The starting design is a 69-residue helical minibinder set against a GGDEF domain-containing protein from Pantoea. All structures and effects on binding described here come from computation, not experiment.

Target sequence: MDLDSIRQRDDALTAHLAKLQNRRGFEQLTASLIALQGSHSVASFDIHHLKQINDQHGHDVGDLVLVTLSGLLKKGYRTKDIISRFGGEKFVIFLPNTTLEEAVLVSDRIRKNIADWQFPVVGRVTVSAGACSLMHCSNDLQKALLKSDEHLDNAKNGGRNRVIASLDKEQSPRTVRTGKGDSLMN

Starting design: MSLEEVGERLYNSGDLQKDILGALILAFLAGEIKSRRAREAVVEEVAKVDPEKAAILQREVDAYDRARQ

Predicted complex (target, then binder):
């Protein structure tokens, strides 16, 4: 089976955008790392206005945006971080041995770099991100992914171009701010 | 030096602009840049930094597009 014959499936066809993992590769690689002791985190990213870019400029330009974004993510995170594309406009990163605070700092730096980058054809593109510590999700990857998606949705609904995370404390949930410092602990 | 080797060298250059150009070349070689317009846009981005490598890439774009006609 060659690369062209698997290109049309979502999970099989997202390989090689700037050498990112697909969902299956992500889950396989992270399973062994979660079994190791340590503080781990996940971050979910979403590209703003990709549908509008595709509608206005065509899917070919949308693909250039995705490749450029994938490269910026891959170069912004560490070599030990596992970066995957889960679907059309969603990227997920597993950060081994990384606290939530550290995960937010690096993700916010990368968000800023993306916002300041001159993308081919379209110019400026922004993203939002949500992050979660696996420790706060019972070291369960699927729970952490769901929580990071909730935070990502909050970032999108709260004005976009920001990172949202909160500690899972029963009495005093914390919202860690975006790179603009707009959201404080709740 | 093959275009794949060029893409890998750029992708691992340590200069973010060149790194992203490398990512674009590697995406082209993997078949992830699907339209001629997008492939020509990649050639144009490479030409801003390395006209010799852009000429090599242009020949590959032309060959790829000819095979599809």
């Amino acid at each position: 089976m060659d690369l062209d014959s698997i290109r049309q499936r979502d999970d099989a066809l997202t390989a090689h955008l700037a050498k990112l993992q697909n969902r299956r590769g992500f889950e396989q690689l992270t399973a062994s790392l979660i079994a190791l002791q340590g503080s781990h985190s996940v971050a979910s990213f979403d590209i703003h206005h990709l549908k509008q870019i595709n509608d206005q400029h065509g899917h070919d330009v949308g693909d250039l945006v995705l490749v450029t974004l994938s490269g910026l993510l891959k170069k912004g995170y560490r070599t030990k971080d596992i970066i995957s594309r889960f679907g059309g406009e969603k990227f997920v990163i597993f950060l081994p041995n990384t606290t939530l605070e550290e995960a937010v700092l690096v993700s916010d730096r990368i968000r800023k770099n993306i916002a300041d980058w001159q993308f081919p054809v379209v110019g400026r593109v922004t993203v939002s991100a949500g992050a979660c510590s696996l420790m706060h999700c019972s070291n369960d990857l699927q729970k952490a992914l769901l929580k990071s998606d909730e935070h990502l949705d909050n970032a999108k609904n709260g004005g976009r171009n920001r990172v949202i995370a909160s500690l899972d404390k029963e009495q005093s949930p914390r919202t860690v701010r975006t790179g603009k410092g707009d959201s404080l602990m709740n | 030096m093959s275009l794949e080797e060029v893409g890998e060298r750029l992708y691992n250059s340590g200069d973010l602009q060149k790194d992203i150009l490398g990512a674009l070349i590697l995406a082209f070689l993997a078949g992830e840049i699907k339209s001629r317009r997008a492939r020509e846009a990649v050639v144009e981005e490479v030409a801003k930094v390395d006209p010799e490598k852009a000429a090599i890439l242009q020949r590959e774009v032309d060959a790829y597009d000819r095979a599809r006609q």

The binder's second helix lays Leu16, Gln17, Ile20 and Ala27 across a largely helical target surface that includes Val67, Gly71, Leu72 and Trp117. Binder Tyr11 and Asp19 meet target Lys75, and Glu32, in a binder loop, reaches target Leu17. Further along, binder Ser35, Arg37 and Ala38 gather around target Asp60, while Glu45 rests on target Pro120. Each mutant is compared with the parent, the best design up to that point, and every edit is to the binder.

In Val6Ala/Arg37His, the original valine has no steady target contact, while the arginine forms a salt bridge with target Asp60 and a hydrogen bond to the backbone of His57. Modelling suggests better binding, and this mutant becomes the parent. Ala6 also stays clear of the target, and His37 only grazes target His57 and Val61. These contacts do not explain the gain.

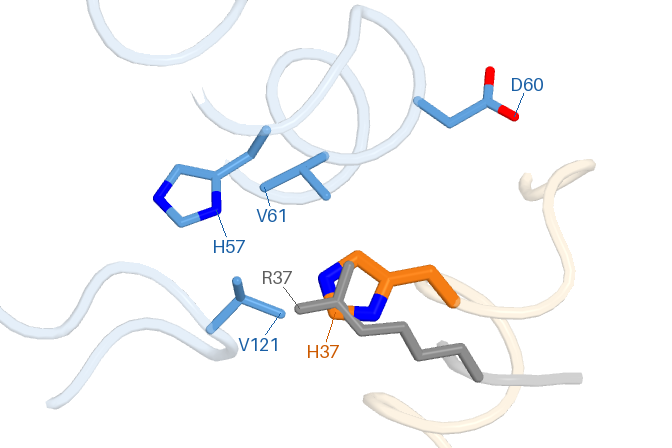
Arg37His beside target His57, Asp60, Val61 and Val121, with the old side chain in gray, the new one in orange and target residues in blue. Here and below, any dashes link polar atoms that lie close in one sampled model; some don't hold up in repeat predictions, and the text doesn't count them.

Ala41Ile enlarges a third-helix residue that just reaches target Leu64 and Val121. For predicted binding, the edit is strongly beneficial, and it is carried forward. Ile41 packs against both residues, and the pose shifts, bringing binder Tyr11 and Leu26 onto target Leu17 while Ala38 leaves Asp60. The branched side chain probably fills a hydrophobic space that alanine left open.

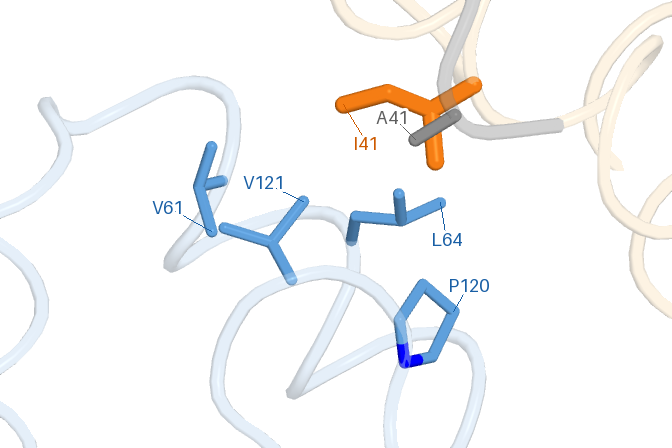
Ala41Ile with target Val61, Leu64, Pro120 and Val121.

Asp19Leu/Leu29Phe/Glu32Met replaces an aspartate paired with target Lys75, a leucine with no steady contact, and a glutamate now brushing target Ala18, Lys19 and Val67. The modelled hold on the target is much looser. In a shifted pose, Leu19 lies against target Gly71 and Lys75, Met32 meets Leu13 and Leu17, and Phe29 finds no partner. Lys75 loses both its salt bridge and its contacts with binder Tyr11, which the added hydrophobic packing may not offset.

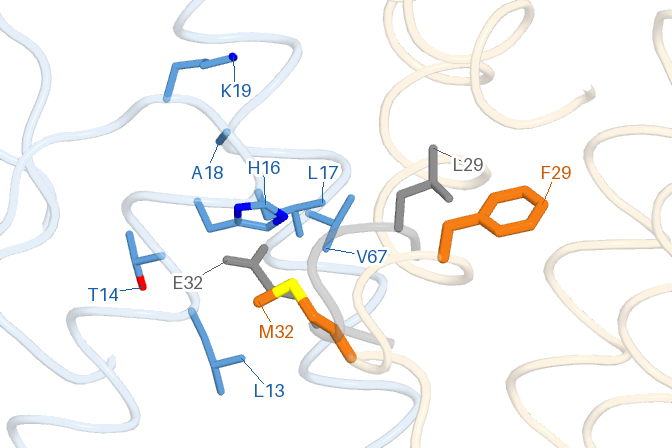
Glu32Met and Leu29Phe near target Leu13, Leu17, Ala18, Lys19 and Val67.

Leu16Tyr/Ala27Phe/His37Val alters a leucine seated on target Leu72, Lys75 and Trp117, an alanine skimming Val67, and a histidine that in this parent hydrogen-bonds to Asp60. The combination appears highly detrimental to predicted binding, and the binder cannot be placed reliably. Two new rings may crowd the interface, and valine cannot supply the hydrogen bond, but these effects are not separable.

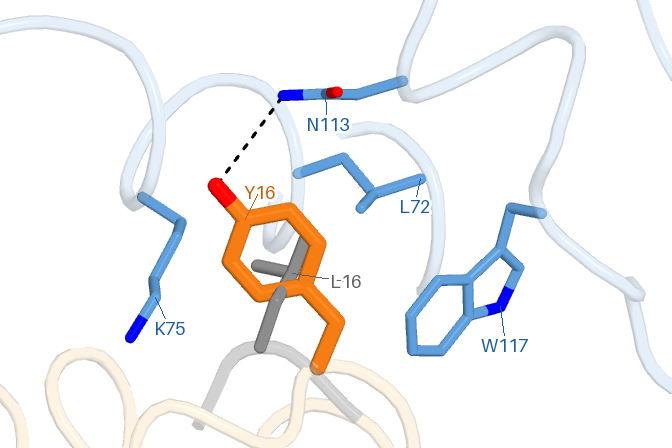
Leu16Tyr with target Leu72, Lys75, Asn113 and Trp117.

Glu8Ile/Arg68Asn changes a glutamate resting on target Leu13 and an arginine with no lasting contact. Modelling suggests essentially unchanged binding, so the parent stays. Ile8 lightly touches target Leu13 and Leu17, and Asn68 remains off the interface. Both positions seem peripheral.

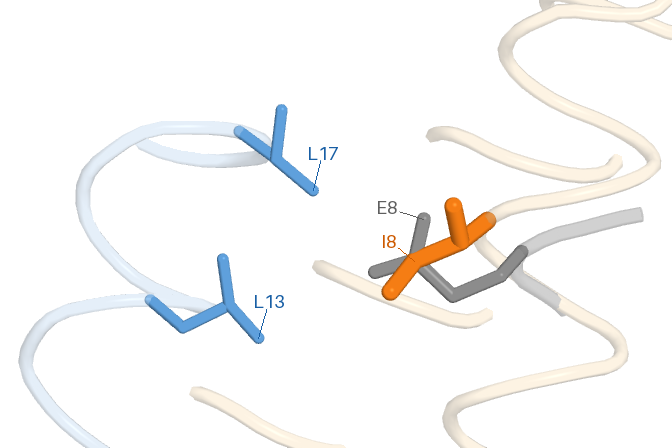
Glu8Ile with target Leu13 and Leu17.

In Ile20Lys/Ala38Gln, the isoleucine sits on target Gly71, Leu72 and Trp117, and the alanine makes glancing contact with Asp60 and Leu64. For predicted binding, the pair is severely detrimental, and no dependable pose emerges. Placing a charged lysine on a nonpolar patch is a plausible cause, although that edit is not tested alone.

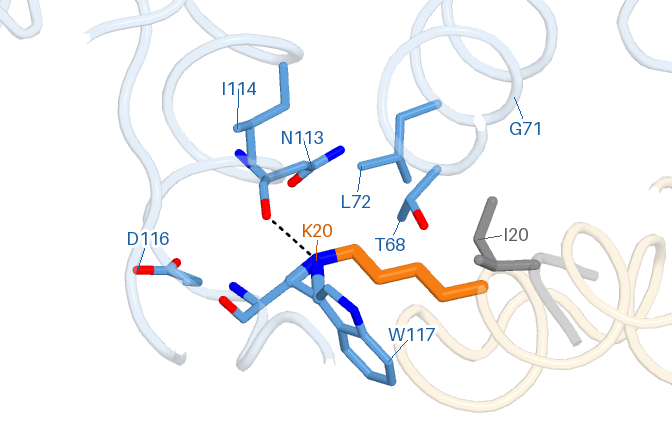
Ile20Lys among target Thr68, Gly71, Leu72 and Trp117.

Ala23Leu/Ala30Lys/Glu32Lys lengthens one alanine with no steady contact and another at the fringe of target Thr14 and Ala18, and reverses the charge of the glutamate near target Lys19. The computed hold is looser. Yet new contacts form: Leu23 meets target Leu17, Ala18 and Val67, Lys30 meets Leu17, and Lys32 gains a salt bridge to Asp63, hydrogen bonds to Thr14 and the Asp10 backbone, and packing on Leu13 and Leu17. Meanwhile binder Tyr11 and Leu26 leave target Leu17, and Asp19 loses its salt bridge to Lys75. The new interactions may come at the expense of more useful ones.

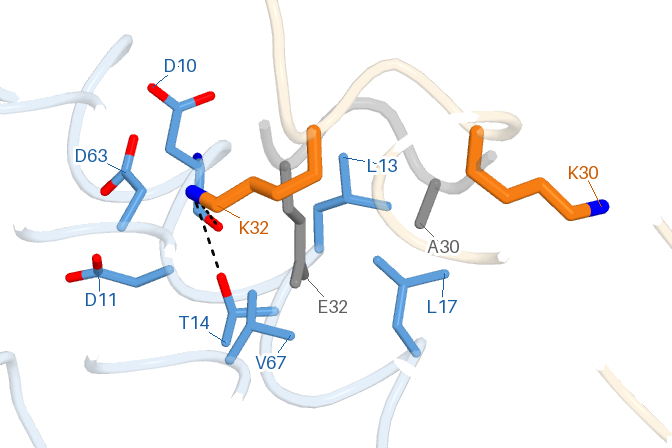
Glu32Lys and Ala30Lys with target Asp10, Leu13, Thr14, Leu17 and Asp63.

Glu8Ile/His37Arg/Ala38Gln edits the glutamate on target Leu13, the histidine bonded to Asp60, and the alanine at the edge of Asp60 and Leu64. The set appears beneficial to predicted binding, and this mutant becomes the parent. Arg37 recovers its salt bridge to target Asp60 and its bond to the His57 backbone, while Gln38 packs against Asp60 and hydrogen-bonds to its backbone. Ile8 again touches only lightly, so the polar pair is the likelier source of the gain. Since arginine was earlier removed in an improved mutant, its value may depend on its neighbors. The acceptance of Gln38 also points to Lys20 as the trouble in Ile20Lys/Ala38Gln.

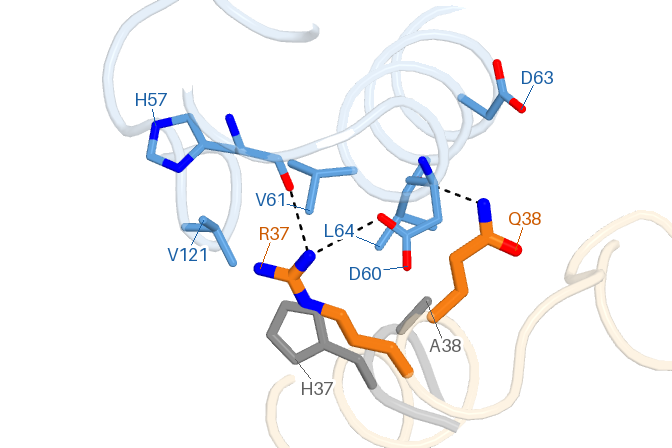
His37Arg and Ala38Gln with target His57, Asp60, Val61 and Leu64.

Asp19Gln/Gln38Leu replaces the aspartate paired with target Lys75 and the glutamine bonded to the Asp60 backbone. Modelling suggests far poorer binding and gives no trustworthy placement. Glutamine lacks the charge for a salt bridge and a leucine side chain cannot hydrogen-bond, so two separate polar anchors are probably lost together.

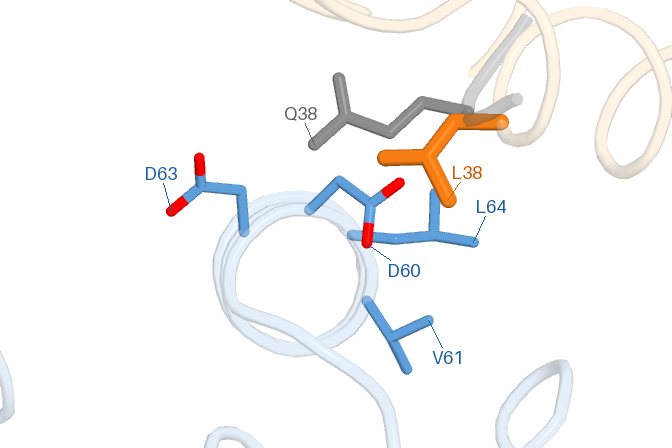
Gln38Leu with target Asp60, Val61, Asp63 and Leu64.

Leu26Asp/Ile33Gln makes two hydrophobic residues polar, one lying on target Leu17 and the other skirting Leu64 and Val67. For predicted binding, this is strongly detrimental, leaving the pose uncertain. An aspartate is a poor partner for a leucine, and either edit might also disturb the binder's own packing.

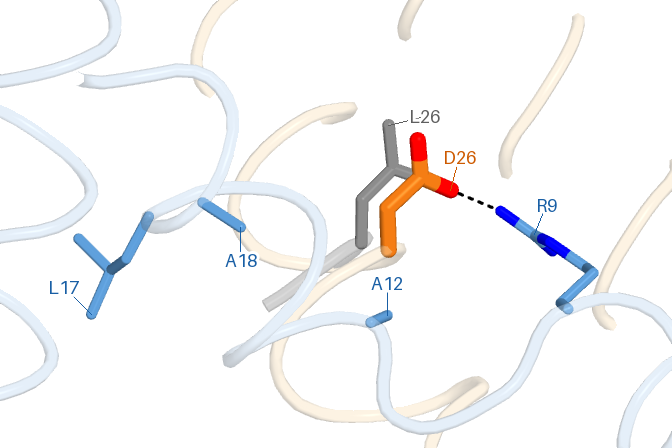
Leu26Asp with target Arg9, Ala12, Leu17 and Ala18.

Asp19Glu adds one methylene to the side chain paired with target Lys75. The modelled hold is neither appreciably tighter nor looser, and the parent keeps its aspartate. Glu19 preserves both the packing and the salt bridge. Taken with the leucine and glutamine mutants, this suggests that charge matters more here than exact length.

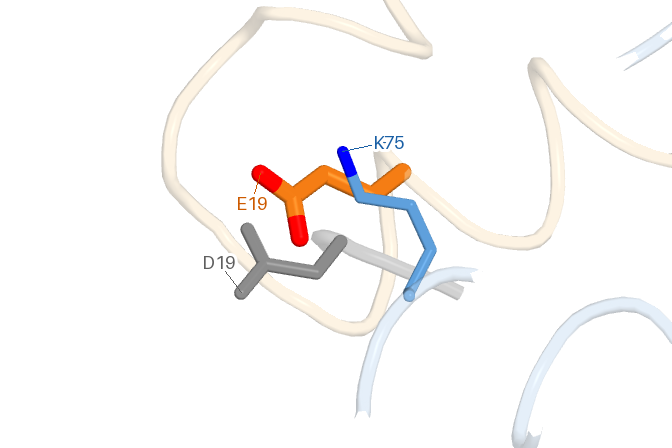
Asp19Glu with target Lys75.

Leu24Glu/Ala30Gly/Arg37Tyr changes a leucine resting on target Thr68, an alanine close to Thr14, Ala18 and Lys19, and the arginine that engages His57 and Asp60. The combination appears very detrimental to predicted binding, with no convincing pose. Charge at a packing position, a helix-weakening glycine and the loss of a salt bridge could each contribute.

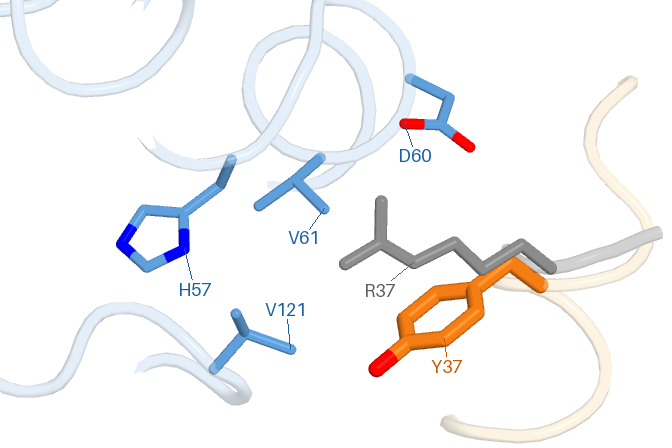
Arg37Tyr, overlaid on the parent's pose, with target His57, Asp60, Val61 and Val121.

Leu26Ser/Ile33Phe shrinks the leucine on target Leu17 and enlarges the isoleucine bordering Leu64 and Val67. Modelling suggests much poorer binding. Phe33 does pack on those two residues, but Ser26 only brushes target Thr14 and Ala18. The pose shifts, and binder Tyr11 trades target Lys75 for Arg109. Losing the leucine or accommodating the ring may pull the binder out of register.

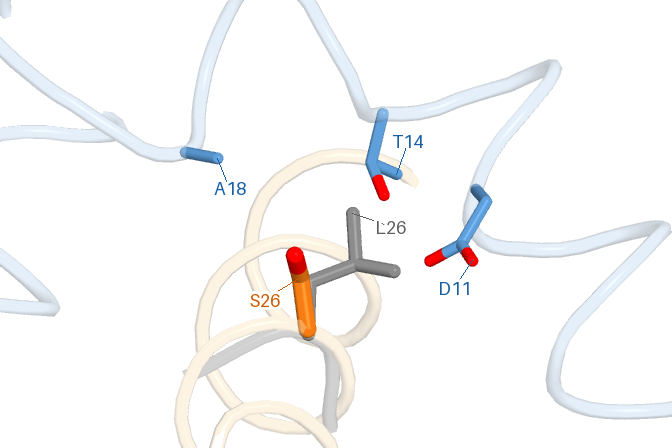
Leu26Ser with target Asp11, Thr14 and Ala18, the parent overlaid on the new pose.

Tyr11His replaces a ring that packs against target Leu17 and Lys75 and also makes a backbone hydrogen bond with that lysine. For predicted binding, this single edit is sharply detrimental. His11 settles instead on target Ala12, Ala15 and His16, hydrogen-bonding to His16, and binder Glu4 gains a salt bridge to target Arg9. The smaller, more polar ring apparently cannot span Leu17 and Lys75, and its new partners do not compensate.

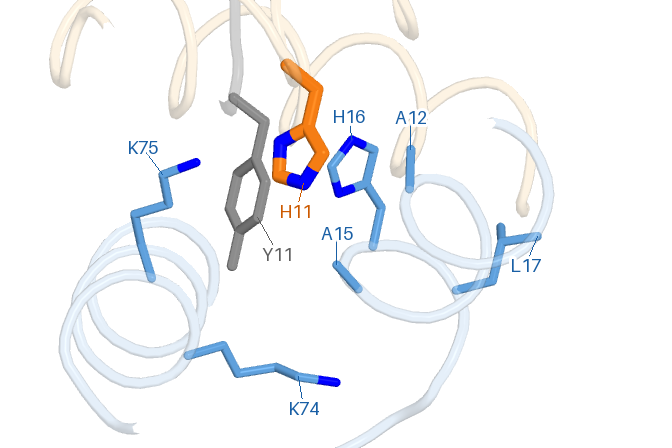
Tyr11His with target Ala12, Ala15, His16, Leu17 and Lys75.

Glu32Gln/Ile41Ser neutralizes the glutamate now lying against target Lys19 and replaces the isoleucine nestled among Leu64, Pro120 and Val121. The computed hold is far looser, and the binder's position is unresolved. Serine presumably reopens the hydrophobic space that isoleucine filled, though the lost charge at position 32 may also count.

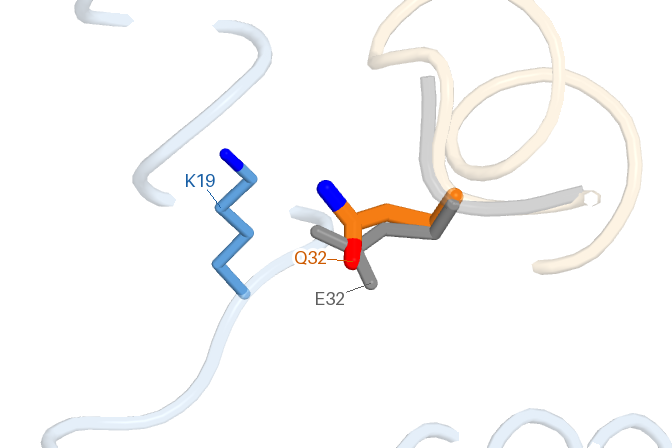
Glu32Gln, overlaid on the parent's pose, with target Lys19.

Leu16Pro/Leu26Phe/Arg37Gln alters the leucine now on target Leu72 and Asn113, the leucine on Leu17, and the arginine at His57 and Asp60. The set appears strongly detrimental to predicted binding. In a shifted pose, Pro16 has no steady contact, Phe26 moves to target Leu13 and His16, and Gln37 only grazes Asp60 and Val61. All three original interactions are gone, and proline may also distort the second helix.

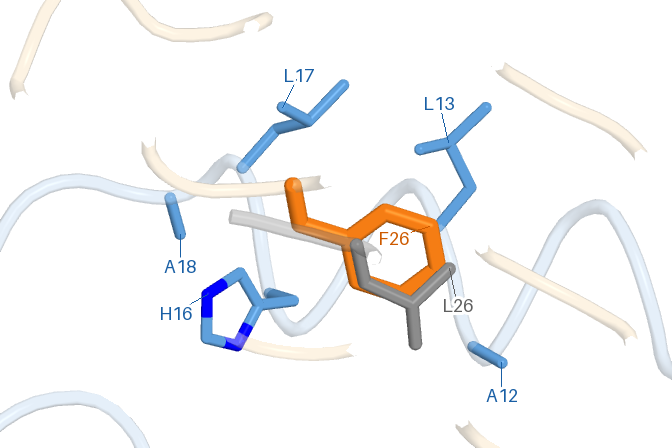
Leu26Phe with target Ala12, Leu13, His16, Leu17 and Ala18.

Leu16Ala/Leu24Arg/Glu32Gln replaces the residues touching target Leu72 and Asn113, Thr68, and Lys19, respectively. Modelling suggests far poorer binding, without a credible pose. Removing two leucines probably strips the second helix of much of its nonpolar face. Gln32 is again accompanied by other edits, so its share is unknown.

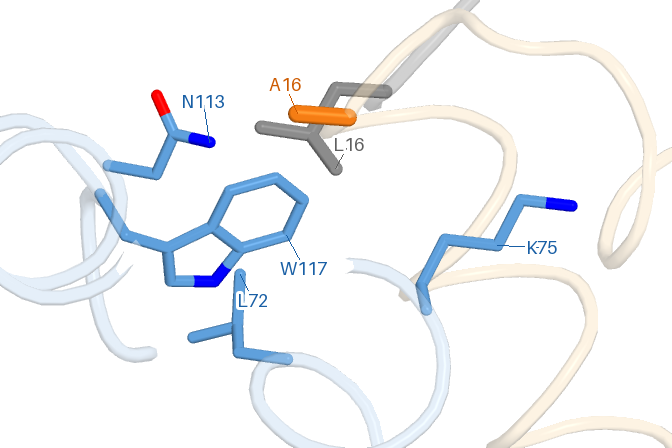
Leu16Ala, overlaid on the parent's pose, with target Leu72, Lys75, Asn113 and Trp117.

Glu32Trp puts a large ring in place of the loop glutamate that lies against target Lys19. For predicted binding, the edit is highly detrimental. Trp32 packs on target Ala18 instead. Added bulk or the loss of negative charge near the lysine may be responsible, but this small change in contacts hardly explains so large a drop.

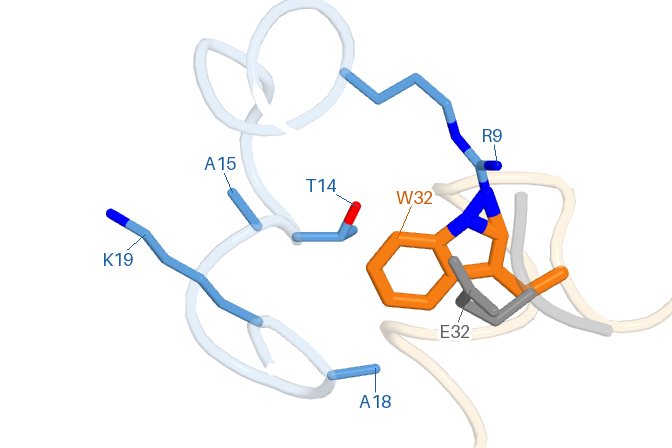
Glu32Trp with target Arg9, Thr14, Ala15, Ala18 and Lys19.

The best design overall is Val6Ala/Glu8Ile/Ala38Gln/Ala41Ile, with position 37 back at its original arginine. It is predicted to bind far better than the start, through a confidently modelled interface, although binder Glu4 sits near the like charge of target Asp10.

Final design: MSLEEAGIRLYNSGDLQKDILGALILAFLAGEIKSRRQREIVVEEVAKVDPEKAAILQREVDAYDRARQ

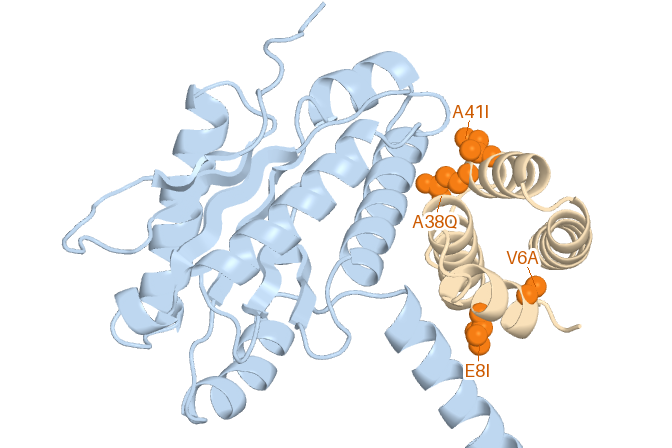
The whole final complex, with the target in pale blue, the binder in pale orange and side chains that differ from the start as orange spheres.

The predictions favor a binder that covers this target's nonpolar patches with aliphatic side chains and anchors their edges with polar ones. The clearest preferences, each shown by a single edit, are isoleucine over alanine at binder position 41, against target Leu64, Pro120 and Val121; tyrosine over histidine at 11, spanning target Leu17 and Lys75; and glutamate over tryptophan at 32, beside target Lys19. Position 19 accepts either acidic residue opposite target Lys75.

Evidence from combined edits also favors keeping binder Leu16, Ile20, Leu24 and Leu26, which together cover target Leu17, Thr68, Gly71, Leu72, Asn113 and Trp117. Around target Asp60, the favored design uses Ser35, Arg37 and Gln38 as hydrogen-bonding partners, although histidine can also serve at 37. The models argue against putting charge, proline or much smaller residues on the second helix's packing face, neutralizing position 19, or adding bulk that wins new contacts while giving up the existing ones with target Leu17 and Lys75.